# Designing an antibody Fv against an RNA-binding S4 domain-containing protein

The target is an RNA-binding S4 domain-containing protein: MAHPDGAASDVPIRDASIRLGQFLKLAGLIDSGADAKSVISDGLVRVNGDVETRRGRQLRGGDVVVFDGRGARVTAG

The starting Fv, with each chain numbered sequentially: VH: QVQLVQSGAEVKKPGASVKVSCKASGYTFTDYLLHWVRQAPGQGLEWIGEFWIEFDNQNYNEKFKSKATMTVDTSTNTAYMELSSLRSEDTAVYYCASTENLDWWMGFDYWGQGTLVTVSS VL: DIQMTQSPSSLSASVGDRVTITCSASSSLSGKYWYQQKPGKAPKLLIYDTSKLQSGVPSRFSGSGSGTDYTFTISSLQPEDIATYYCQQGIGIPPTFGQGTKVEIK

Predicted structure:
Amino acid sequence: MAHPDGAASDVPIRDASIRLGQFLKLAGLIDSGADAKSVISDGLVRVNGDVETRRGRQLRGGDVVVFDGRGARVTAG
Amino acid sequence: QVQLVQSGAEVKKPGASVKVSCKASGYTFTDYLLHWVRQAPGQGLEWIGEFWIEFDNQNYNEKFKSKATMTVDTSTNTAYMELSSLRSEDTAVYYCASTENLDWWMGFDYWGQGTLVTVSS
Amino acid sequence: DIQMTQSPSSLSASVGDRVTITCSASSSLSGKYWYQQKPGKAPKLLIYDTSKLQSGVPSRFSGSGSGTDYTFTISSLQPEDIATYYCQQGIGIPPTFGQGTKVEIK
């Protein structure tokens, strides 16, 4: 039986790109009170499988962000 | 139906190399991560590395960077792991495992049956 | 790297007993998982995201926890639950497993 919670988490963005720190909040990958800067700089966030330490990393449609066992894919809005 | 089918057991001498295969079926190969995990006899599980197939990107456990080389062949939906310079302490069952959905991290949901690699004189 | 300390290393219990296994992590930010492994078989995922039950897994299995500490519970131990159980934290950097808890029937 397929996993009901295994569906892709697609998160549309308004523009052609979004900064990583903004996307973590938009996608709900961090709580509203969590510090995106610290989790990113501590190397806890991956983009397309790579550890990313730059909060300003630009993300585009198709990119996948993972934090704390949760993932989201950027999609066009 | 998702299946990960691994190559058969191998017996090798110290210093040799071995290549273990893991053929995937029942899902779109490039939409998933493929992991390698080993388990020495009577021991726990050690993660070797992962292959982000969609992005052709790999991450290794630092302990295994000089030991293991992971590759994939998307035309046959097969992942490979080559172990070099084998020593007796590399004797273990080697598993491939996949994460069912790239966009939802659900752990290692599907596992191959394991490949026993025995390294002895 | 995240360190995982799993307790106990083994236990014996009777059919119908409540069994609890604990796992303590050095960091609270990784995904949390529980696996069952029977002799000669690959591990099987039971619990993901701390407390979510994998499809097809009996409801007597559960997980809970917060921060660095989390638990796995079998509410009523059955004979088919004889196995070694592993906690796991993190996906891909590097994921680490607890050393395992062997569960036996008295």
């Amino acid at each position: 039986m397929a996993h009901p919670d295994g569906a892709a988490s697609d998160v549309p963005i308004r523009d052609a790109s979004i900064r990583l720190g903004q996307f973590l909040k938009l996608a709900g990958l961090i709580d509203s009170g969590a510090d995106a800067k610290s989790v990113i700089s501590d190397g806890l966030v991956r983009v397309n499988g790579d550890v990313e330490t730059r909060r300003g990393r630009q993300l585009r449609g198709g990119d996948v962000v993972v934090f704390d066992g949760r993932g989201a894919r950027v999609t066009a809005g | 139906q998702v299946q990960l089918v691994q190559s058969g057991a191998e017996v090798k001498k110290p210093g040799a190399s071995v290549k273990v295969s893991c053929k995937a079926s029942g899902y779109t190969f490039t939409d998933y991560l493929l992991h390698w995990v080993r388990q020495a006899p009577g021991q726990g599980l050690e993660w070797i590395g992962e292959f982000w197939i969609e992005f052709d990107n790999q991450n290794y456990n630092e302990k295994f960077k000089s030991k293991a080389t992971m590759t994939v062949d998307t035309s046959t939906n097969t992942a490979y792991m080559e172990l070099s310079s084998l020593r007796s302490e590399d004797t273990a069952v080697y598993y491939c495992a996949s994460t069912e959905n790239l966009d939802w991290w659900m752990g290692f949901d599907y596992w191959g049956q394991g490949t026993l690699v025995t390294v002895s004189s | 790297d995240i360190q995982m300390t799993q307790s106990p290393s083994s236990l014996s219990a009777s059919v119908g007993d409540r069994v609890t296994i604990t796992c303590s992590a050095s960091s609270s930010l990784s995904g949390k998982y529980w696996y069952q492994q029977k002799p000669g078989k690959a591990p099987k995922l039971l619990i993901y995201d701390t407390s979510k039950l994998q499809s097809g897994v009996p409801s007597r299995f559960s997980g809970s926890g917060s921060g660095t500490d989390y638990t796995f519970t079998i509410s009523s131990l059955q004979p088919e639950d004889i196995a070694t159980y592993y906690c796991q934290q993190g996906i891909g950097i590097p994921p680490t497993f607890g050393q395992g808890t062997k569960v036996e029937i008295k």

All complexes here are computer models, and every binding outcome is predicted from them rather than measured.

## Across the binding loops

The first variant combines heavy E50N in CDR-H2 with heavy N101W in CDR-H3. The starting sequence cannot be placed reliably on the target, so neither original residue has known contacts. Given these substitutions, the binder is predicted to bind worse. Its placement remains uncertain, leaving no structural explanation, and both are dropped.

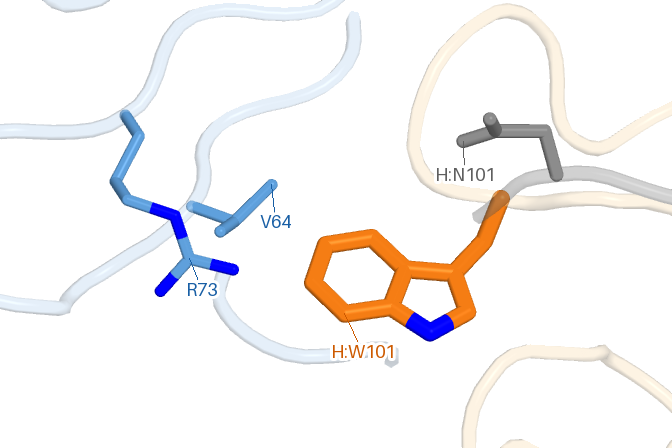
Heavy N101W near target V64 and R73, with the old binder laid onto the new pose; old side chains are gray, new ones orange and target residues blue. These views use one predicted model apiece and draw its polar contacts as dashes; a bond that most other predictions lack is treated as absent in the text.

Heavy F55H, light L29N (CDR-L1) and light K52R (CDR-L2) also alter residues with no established partners. The prediction classes this variant as affinity-reducing. Again no dependable complex emerges, and the starting sequence stays.

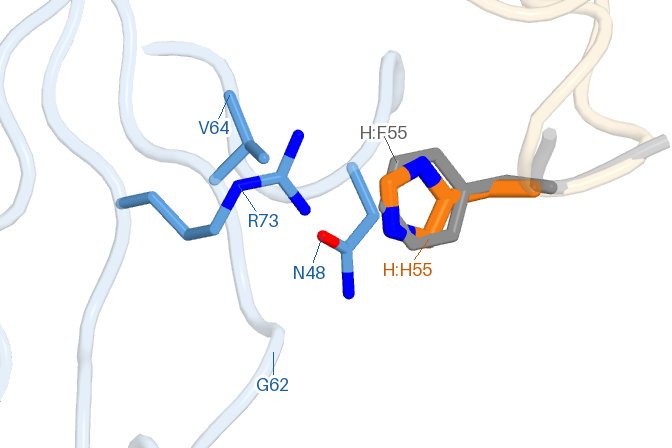
Heavy F55H with target N48, G62, V64 and R73.

Heavy W104Q and light S55L come next, on the same unplaced parent sequence. In predicted binding, the variant is essentially unchanged. Heavy Q104 grazes target A8, S9 and G69 to G71, while light L55 makes no lasting contact. Such glancing contacts probably add little, and neither substitution is kept.

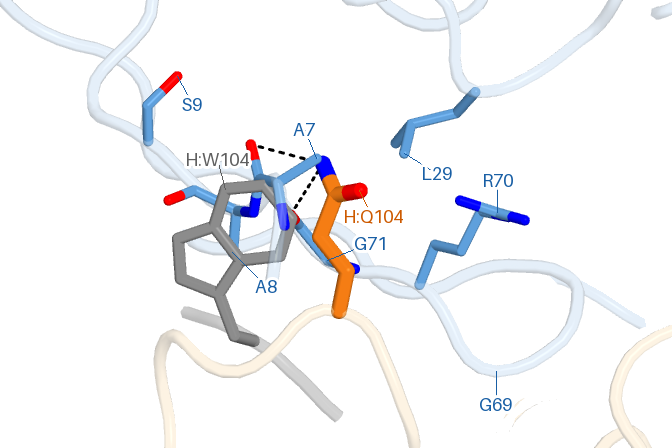
Heavy W104Q with target A7, A8, S9, L29 and G69 to G71.

Heavy Y110D, light S30D and light G92Y (CDR-L3) likewise replace residues whose contacts are unknown. With them, the binder is expected to bind worse. The model is too uncertain to say why, and the variant is set aside.

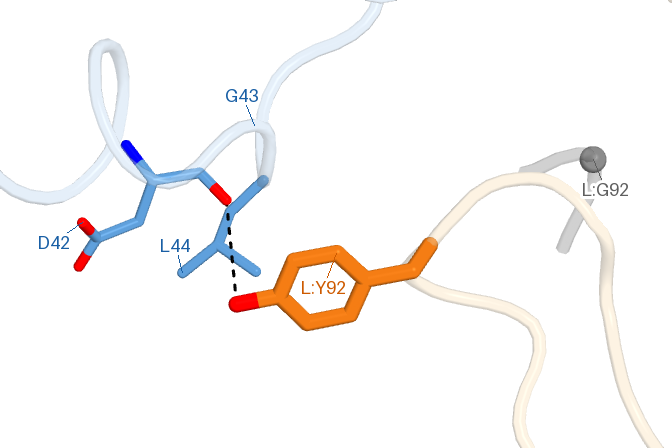
Light G92Y near target D42, G43 and L44, with the old binder laid onto the new pose.

## CDR-H3 and the light-chain loops

Heavy D103Y and M106L both fall in CDR-H3, which so far has no defined position. The pair is predicted to enhance affinity. Heavy Y103 lies against target S9 and R73, hydrogen-bonds to R73 and pairs its backbone with G71; heavy L106 has no persistent contact in this model. Pairing with the target strand may anchor the loop, though the substitutions are not tested separately. Both enter the parent sequence.

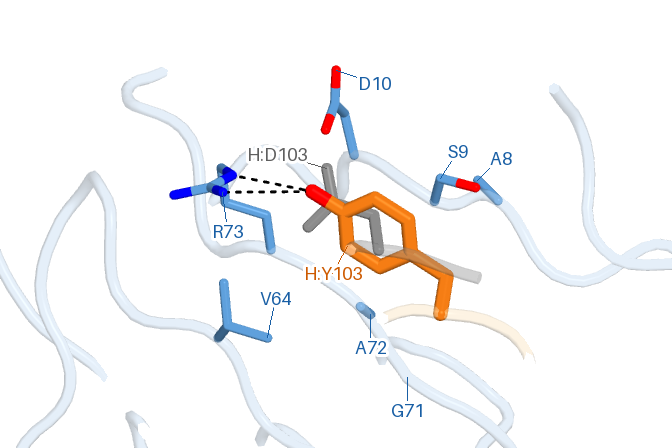
Heavy D103Y with target A8 to D10, V64 and G71 to R73.

Heavy L102R is combined with light S30Y, G31S and G90F. Beforehand, heavy L102 brushes target V66 and G71, light S30 hydrogen-bonds to target D68, and light G31 and G90 skim target D68 and R46, respectively. Modelled binding improves.

Light Y30 now rests on target F67 and D68, light S31 hydrogen-bonds to D68, and light F90 covers target G69 and pairs with its backbone. Heavy R102 forms a backbone hydrogen bond to target S9, although its charge sits near that of R73. Light K52 also reaches target D5. A fuller grip on the target's F67 to G69 turn is a plausible reason, and all four substitutions carry forward.

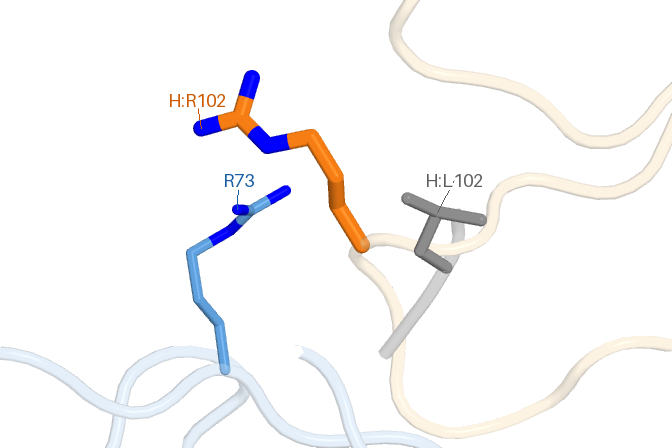
Heavy L102R near target R73, with the old binder laid onto the new pose.

## CDR-H2 and other contact sites

Heavy W52R replaces a ring spread across target R46, N48, G49, V64 and V66. Its companion, light D49A, removes an acid that forms a salt bridge with target R70 but lies near the like-charged D5. So altered, the binder is predicted to bind far worse, and it can no longer be placed reliably. Arginine probably cannot cover the valines as tryptophan does and may repel R46, though the lost salt bridge could also matter. Neither is kept.

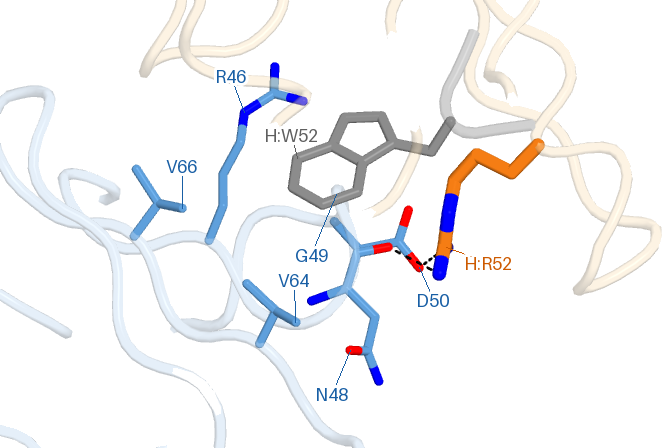
Heavy W52R with target R46, N48 to D50, V64 and V66.

The next variant carries heavy N57Y and L106D with light Y30F and S31D. In the parent sequence, heavy N57 touches target G49 and hydrogen-bonds to N48 and D50, and heavy L106 pairs backbones with target G69. Light Y30 and S31 hold the target's F67 and D68. The computed verdict is strongly affinity-reducing, with no trustworthy complex. An aspartate at light 31 may repel target D68, but any of the four could contribute, and all are discarded.

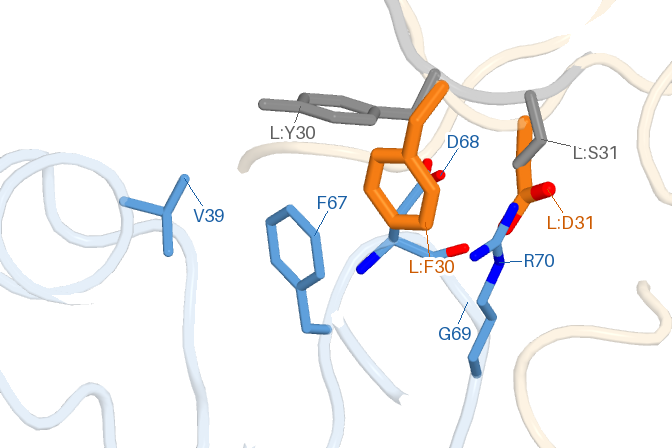
Light Y30F and S31D with target V39 and F67 to R70, the variant laid onto the earlier design's pose.

Heavy E54F, F55Y and W104F accompany light I91V. Heavy E54 forms a salt bridge with target R73, heavy F55 contacts target N48 and V64, and heavy W104 contacts target H3 and A7 while pairing with G71. Light I91 touches target L44, F67 and D68. Predicted binding is impaired.

Heavy Y55 adds a hydrogen bond to target G62, and heavy F104 sits against target G71 and A72. However, heavy F54 loses its hold, light V91 reaches only target L44, and light K52 leaves target D5. These losses probably outweigh the gains, and the parent sequence stands.

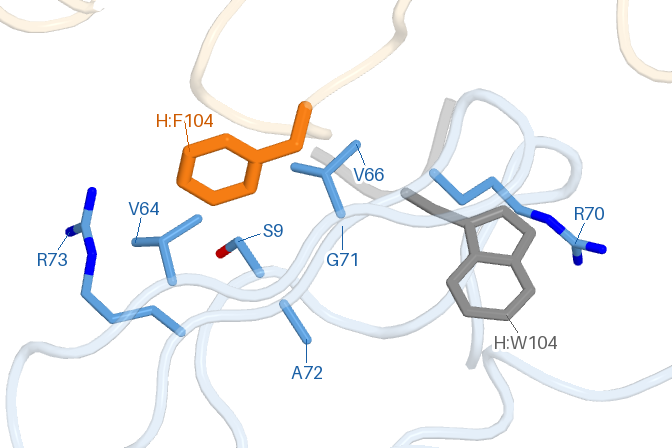
Heavy W104F with target S9, V64, V66 and R70 to R73.

## Around heavy 104 and light 30 and 91

Heavy W104F returns, now with heavy N101T and light I91R. Heavy N101 has no regular partner, while heavy W104 and light I91 have the contacts just described. This combination is expected to bind the target better. Heavy F104 preserves the pairing with target G71, and heavy T101 shows no stable contact. Light R91 retains the isoleucine's partners and adds backbone pairing with target D68. A long, positive side chain plausibly suits this partly hydrophobic, partly acidic patch. All three are adopted, though W104F, present in both a worse and a better variant, earns no separate credit.

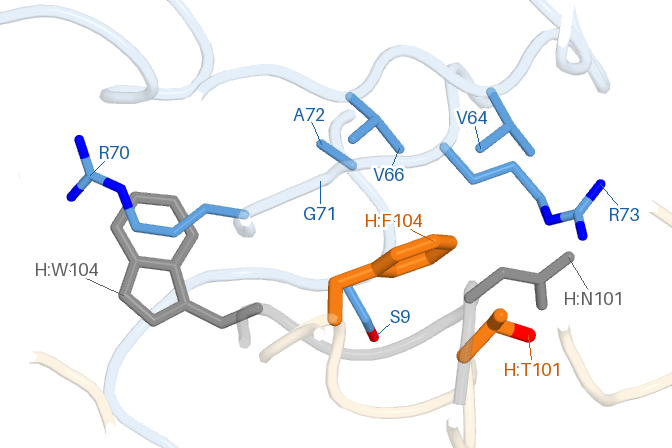
Heavy W104F and N101T with target S9, V64, V66 and R70 to R73.

Heavy L34I (CDR-H1) and G107K change residues that make no sustained target contact. The prediction rates the pair affinity-enhancing. The new residues do not engage the target either. Elsewhere, heavy W52 and Y103 gain contact with target R46 and G6, respectively, while several light-chain contacts fade. The contacts do not explain the gain, which may reflect a change in loop shape. Both join the parent sequence.

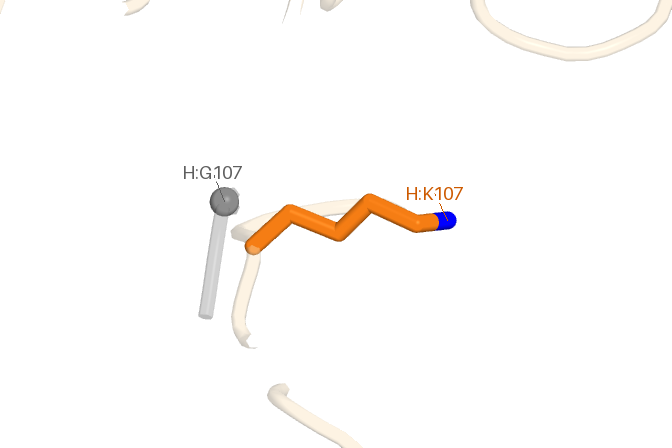
Heavy G107K, with no target residue close enough to be drawn.

Heavy F104S is paired with light Y30F. By now heavy F104 contacts target H3, G28, L29 and R70 and pairs backbones with A7 and G71. Light Y30 spans target I30, D31, F67, D68 and R70, hydrogen-bonding to the D31 backbone and to D68. Computed binding is weaker. Heavy S104 only skims the surface, light F30 keeps just target F67 and D68, and neighboring CDR-H3 contacts loosen. Ring bulk at heavy 104 and the hydroxyl at light 30 may both matter, and the variant is dropped.

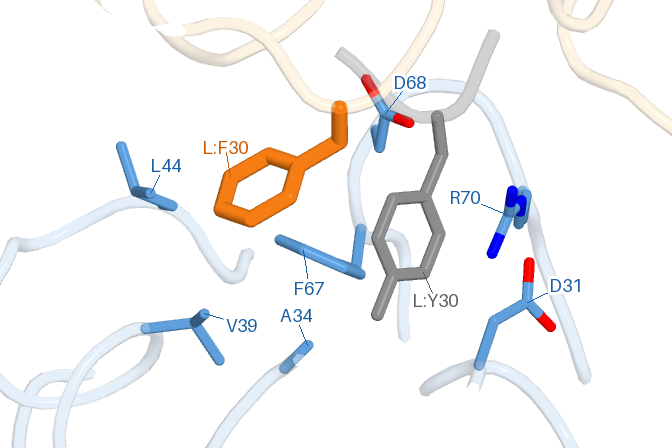
Light Y30F with target D31, A34, V39, L44, F67, D68 and R70.

Heavy R102K comes with light Y30T, K52P and R91S. Heavy R102 pairs backbones with target S9, light Y30 has the broad footprint just described, and light K52 and R91 form salt bridges with target D5 and D68, respectively. With these four, the binder is predicted to bind worse. Heavy K102 only brushes target S9, light P52 touches target M1, and light T30 and S91 merely hydrogen-bond to target D68. Losing both packing and charge pairing is the likely cost, and none is retained.

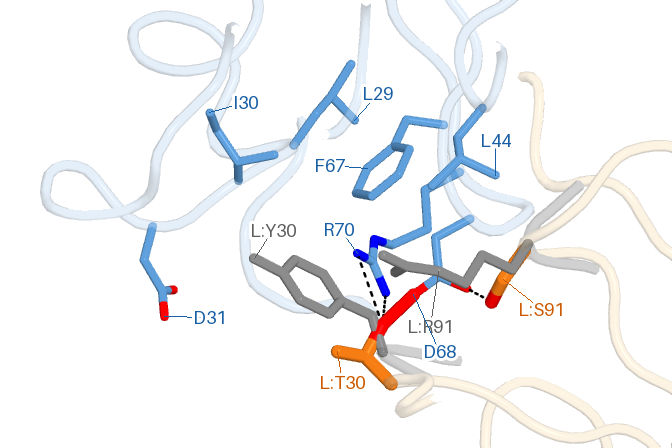
Light Y30T and R91S with target L29 to D31, L44, F67, D68 and R70.

## Heavy 105 and 106, with CDR-H2

Heavy E50Q, T101I and L106F are tried together. In the parent sequence, heavy E50 forms a salt bridge with target R46, and the heavy T101 backbone hydrogen-bonds to target S9. Heavy L106 nestles against target V66 and G69 to G71, pairing with G69. The variant is classed as sharply reducing predicted affinity. Heavy Q50 disengages, heavy I101 only grazes target R73, and heavy F106 loses target G71. Other contacts with target R46, N48 and S9 also go. Neutralizing the glutamate and enlarging the leucine may unseat both loops, so the parent sequence stays.

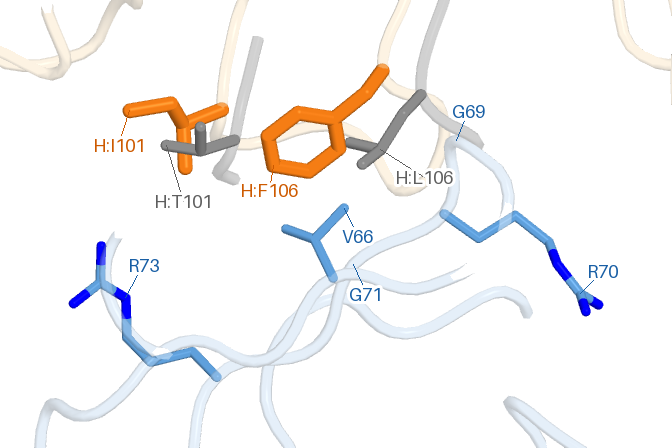
Heavy L106F and T101I with target V66, G69 to G71 and R73.

Heavy L33I changes a residue with no settled contact, and heavy W105F one that lightly touches target D5, G69 and R70. Binding is predicted to suffer. Heavy I33 stays uninvolved, heavy F105 lies against target D5 and R70, and light D49 gains a salt bridge to R70. Yet heavy T101 and R102 lose target S9, and heavy Y103 loses target G6. A displaced CDR-H3 could explain the result, and both substitutions are left behind.

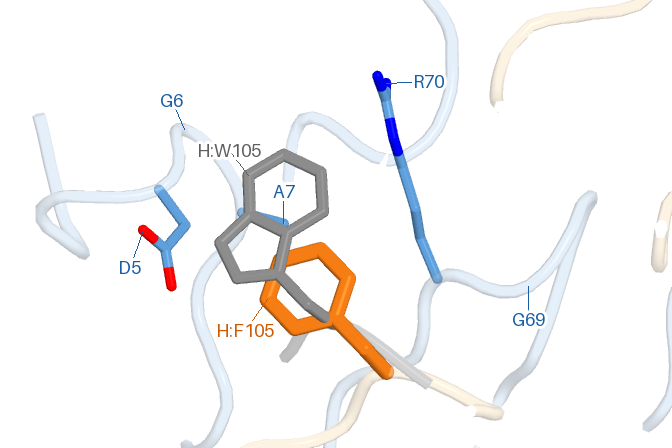
Heavy W105F with target D5 to A7, G69 and R70.

Heavy F55L replaces the ring against target N48 and V64, while heavy L106N replaces the leucine beside target V66 and G69 to G71. Given this pair, the binder is expected to bind far worse. No reliable complex remains. Asparagine resembles leucine in size but is polar, so it may fit poorly beside valine and glycines; the lost ring may add to the damage. Neither is adopted.

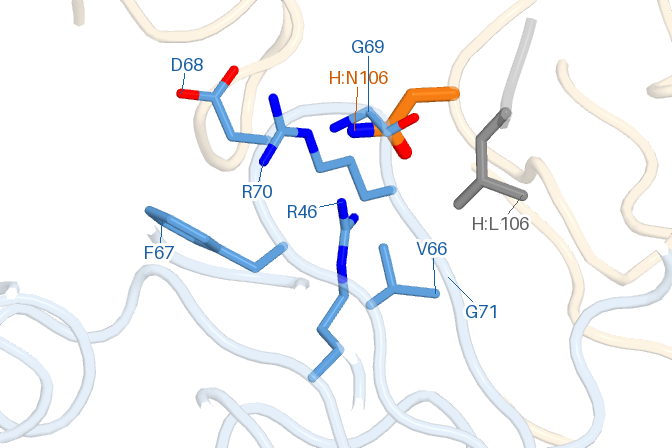
Heavy L106N with target R46 and V66 to G71, the variant laid onto the earlier design's pose.

Heavy W105F is tried again, with heavy N57K. Heavy W105 skims the target as before, and heavy N57 hydrogen-bonds to target N48 and D50. The predicted effect is affinity-reducing. Heavy K57 forms a salt bridge with target D50 but gives up N48, and heavy F105 contacts target D5, A7 and R70. Light D49 again pairs with target R70, while light K52 loses its salt bridge to target D5. The new charge pairs apparently do not repay these losses, and the parent sequence is unchanged.

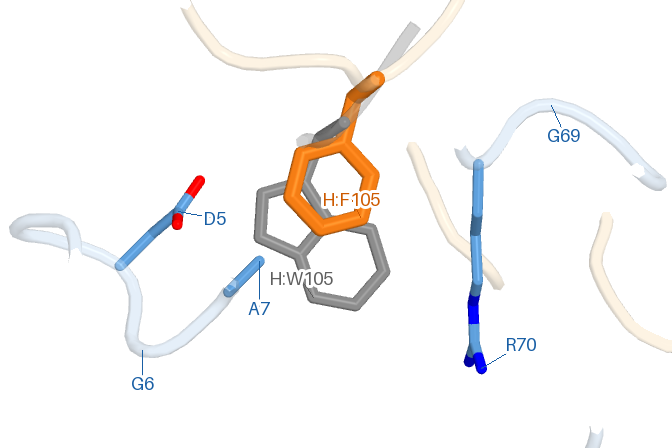
Heavy W105F with target D5 to A7, G69 and R70.

Heavy F55W, R102S and L106Y alter the residues facing target N48 and V64, target S9, and target V66 and G69 to G71, respectively. Modelled binding is greatly impaired. Heavy W55 gains a hydrogen bond to target N48 and reaches R73, but heavy W52 loses target V64. Heavy T101 and S102 no longer hydrogen-bond to target S9, heavy Y106 loses its pairing with target G69, and heavy Y103 shifts toward target H3, R70 and G71. The larger rings may crowd their neighbors out of position, and the variant is not kept.

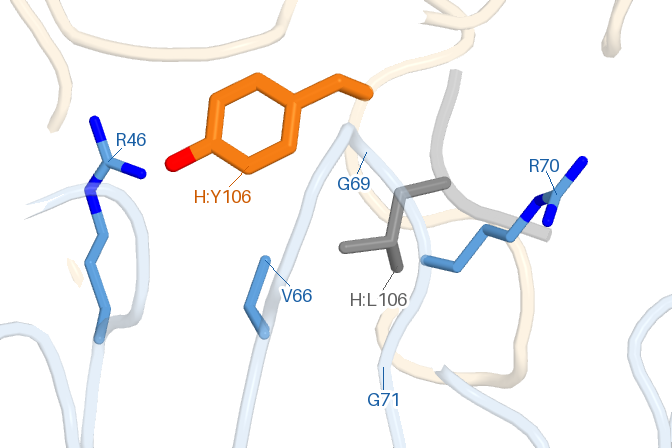
Heavy L106Y with target R46, V66 and G69 to G71.

## What the target asks of a binder

The best design carries heavy L34I, N101T, L102R, D103Y, W104F, M106L and G107K, with light S30Y, G31S, G90F and I91R. It is predicted to bind far better than the start, through a confidently modelled interface.

Its sequence is: VH: QVQLVQSGAEVKKPGASVKVSCKASGYTFTDYLIHWVRQAPGQGLEWIGEFWIEFDNQNYNEKFKSKATMTVDTSTNTAYMELSSLRSEDTAVYYCASTETRYFWLKFDYWGQGTLVTVSS VL: DIQMTQSPSSLSASVGDRVTITCSASSSLYSKYWYQQKPGKAPKLLIYDTSKLQSGVPSRFSGSGSGTDYTFTISSLQPEDIATYYCQQFRGIPPTFGQGTKVEIK

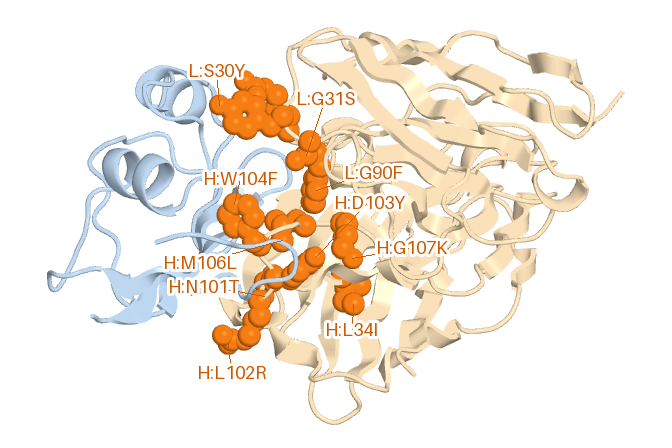
The whole final complex, with the target pale blue, the binder pale orange and side chains that differ from the start as orange spheres.

Because every variant changes several residues, preferences at single positions remain inferences. In CDR-H2, the predictions favor aromatic heavy W52 and F55 over the target's N48 and V64 patch. Around them sit acidic heavy E50 and E54, facing target R46 and R73, and heavy N57, hydrogen-bonding to target N48 and D50.

In CDR-H3, they favor backbone hydrogen bonds from heavy T101 and R102 to target S9, an aromatic heavy 104 along target A7 and G71, and leucine at heavy 106 against target V66 and G69. On the light chain, they favor Y30, S31, F90 and R91 around the target's F67 to G69 turn, with K52 opposite target D5.

The predictions argue against neutralizing the charged partners, shrinking heavy 104, replacing light Y30 or heavy W105, and placing an acid beside target D68. Above all, they favor keeping heavy W52 and L106: every variant that replaces either, including those with polar or aromatic residues at heavy 106, is predicted to bind far worse.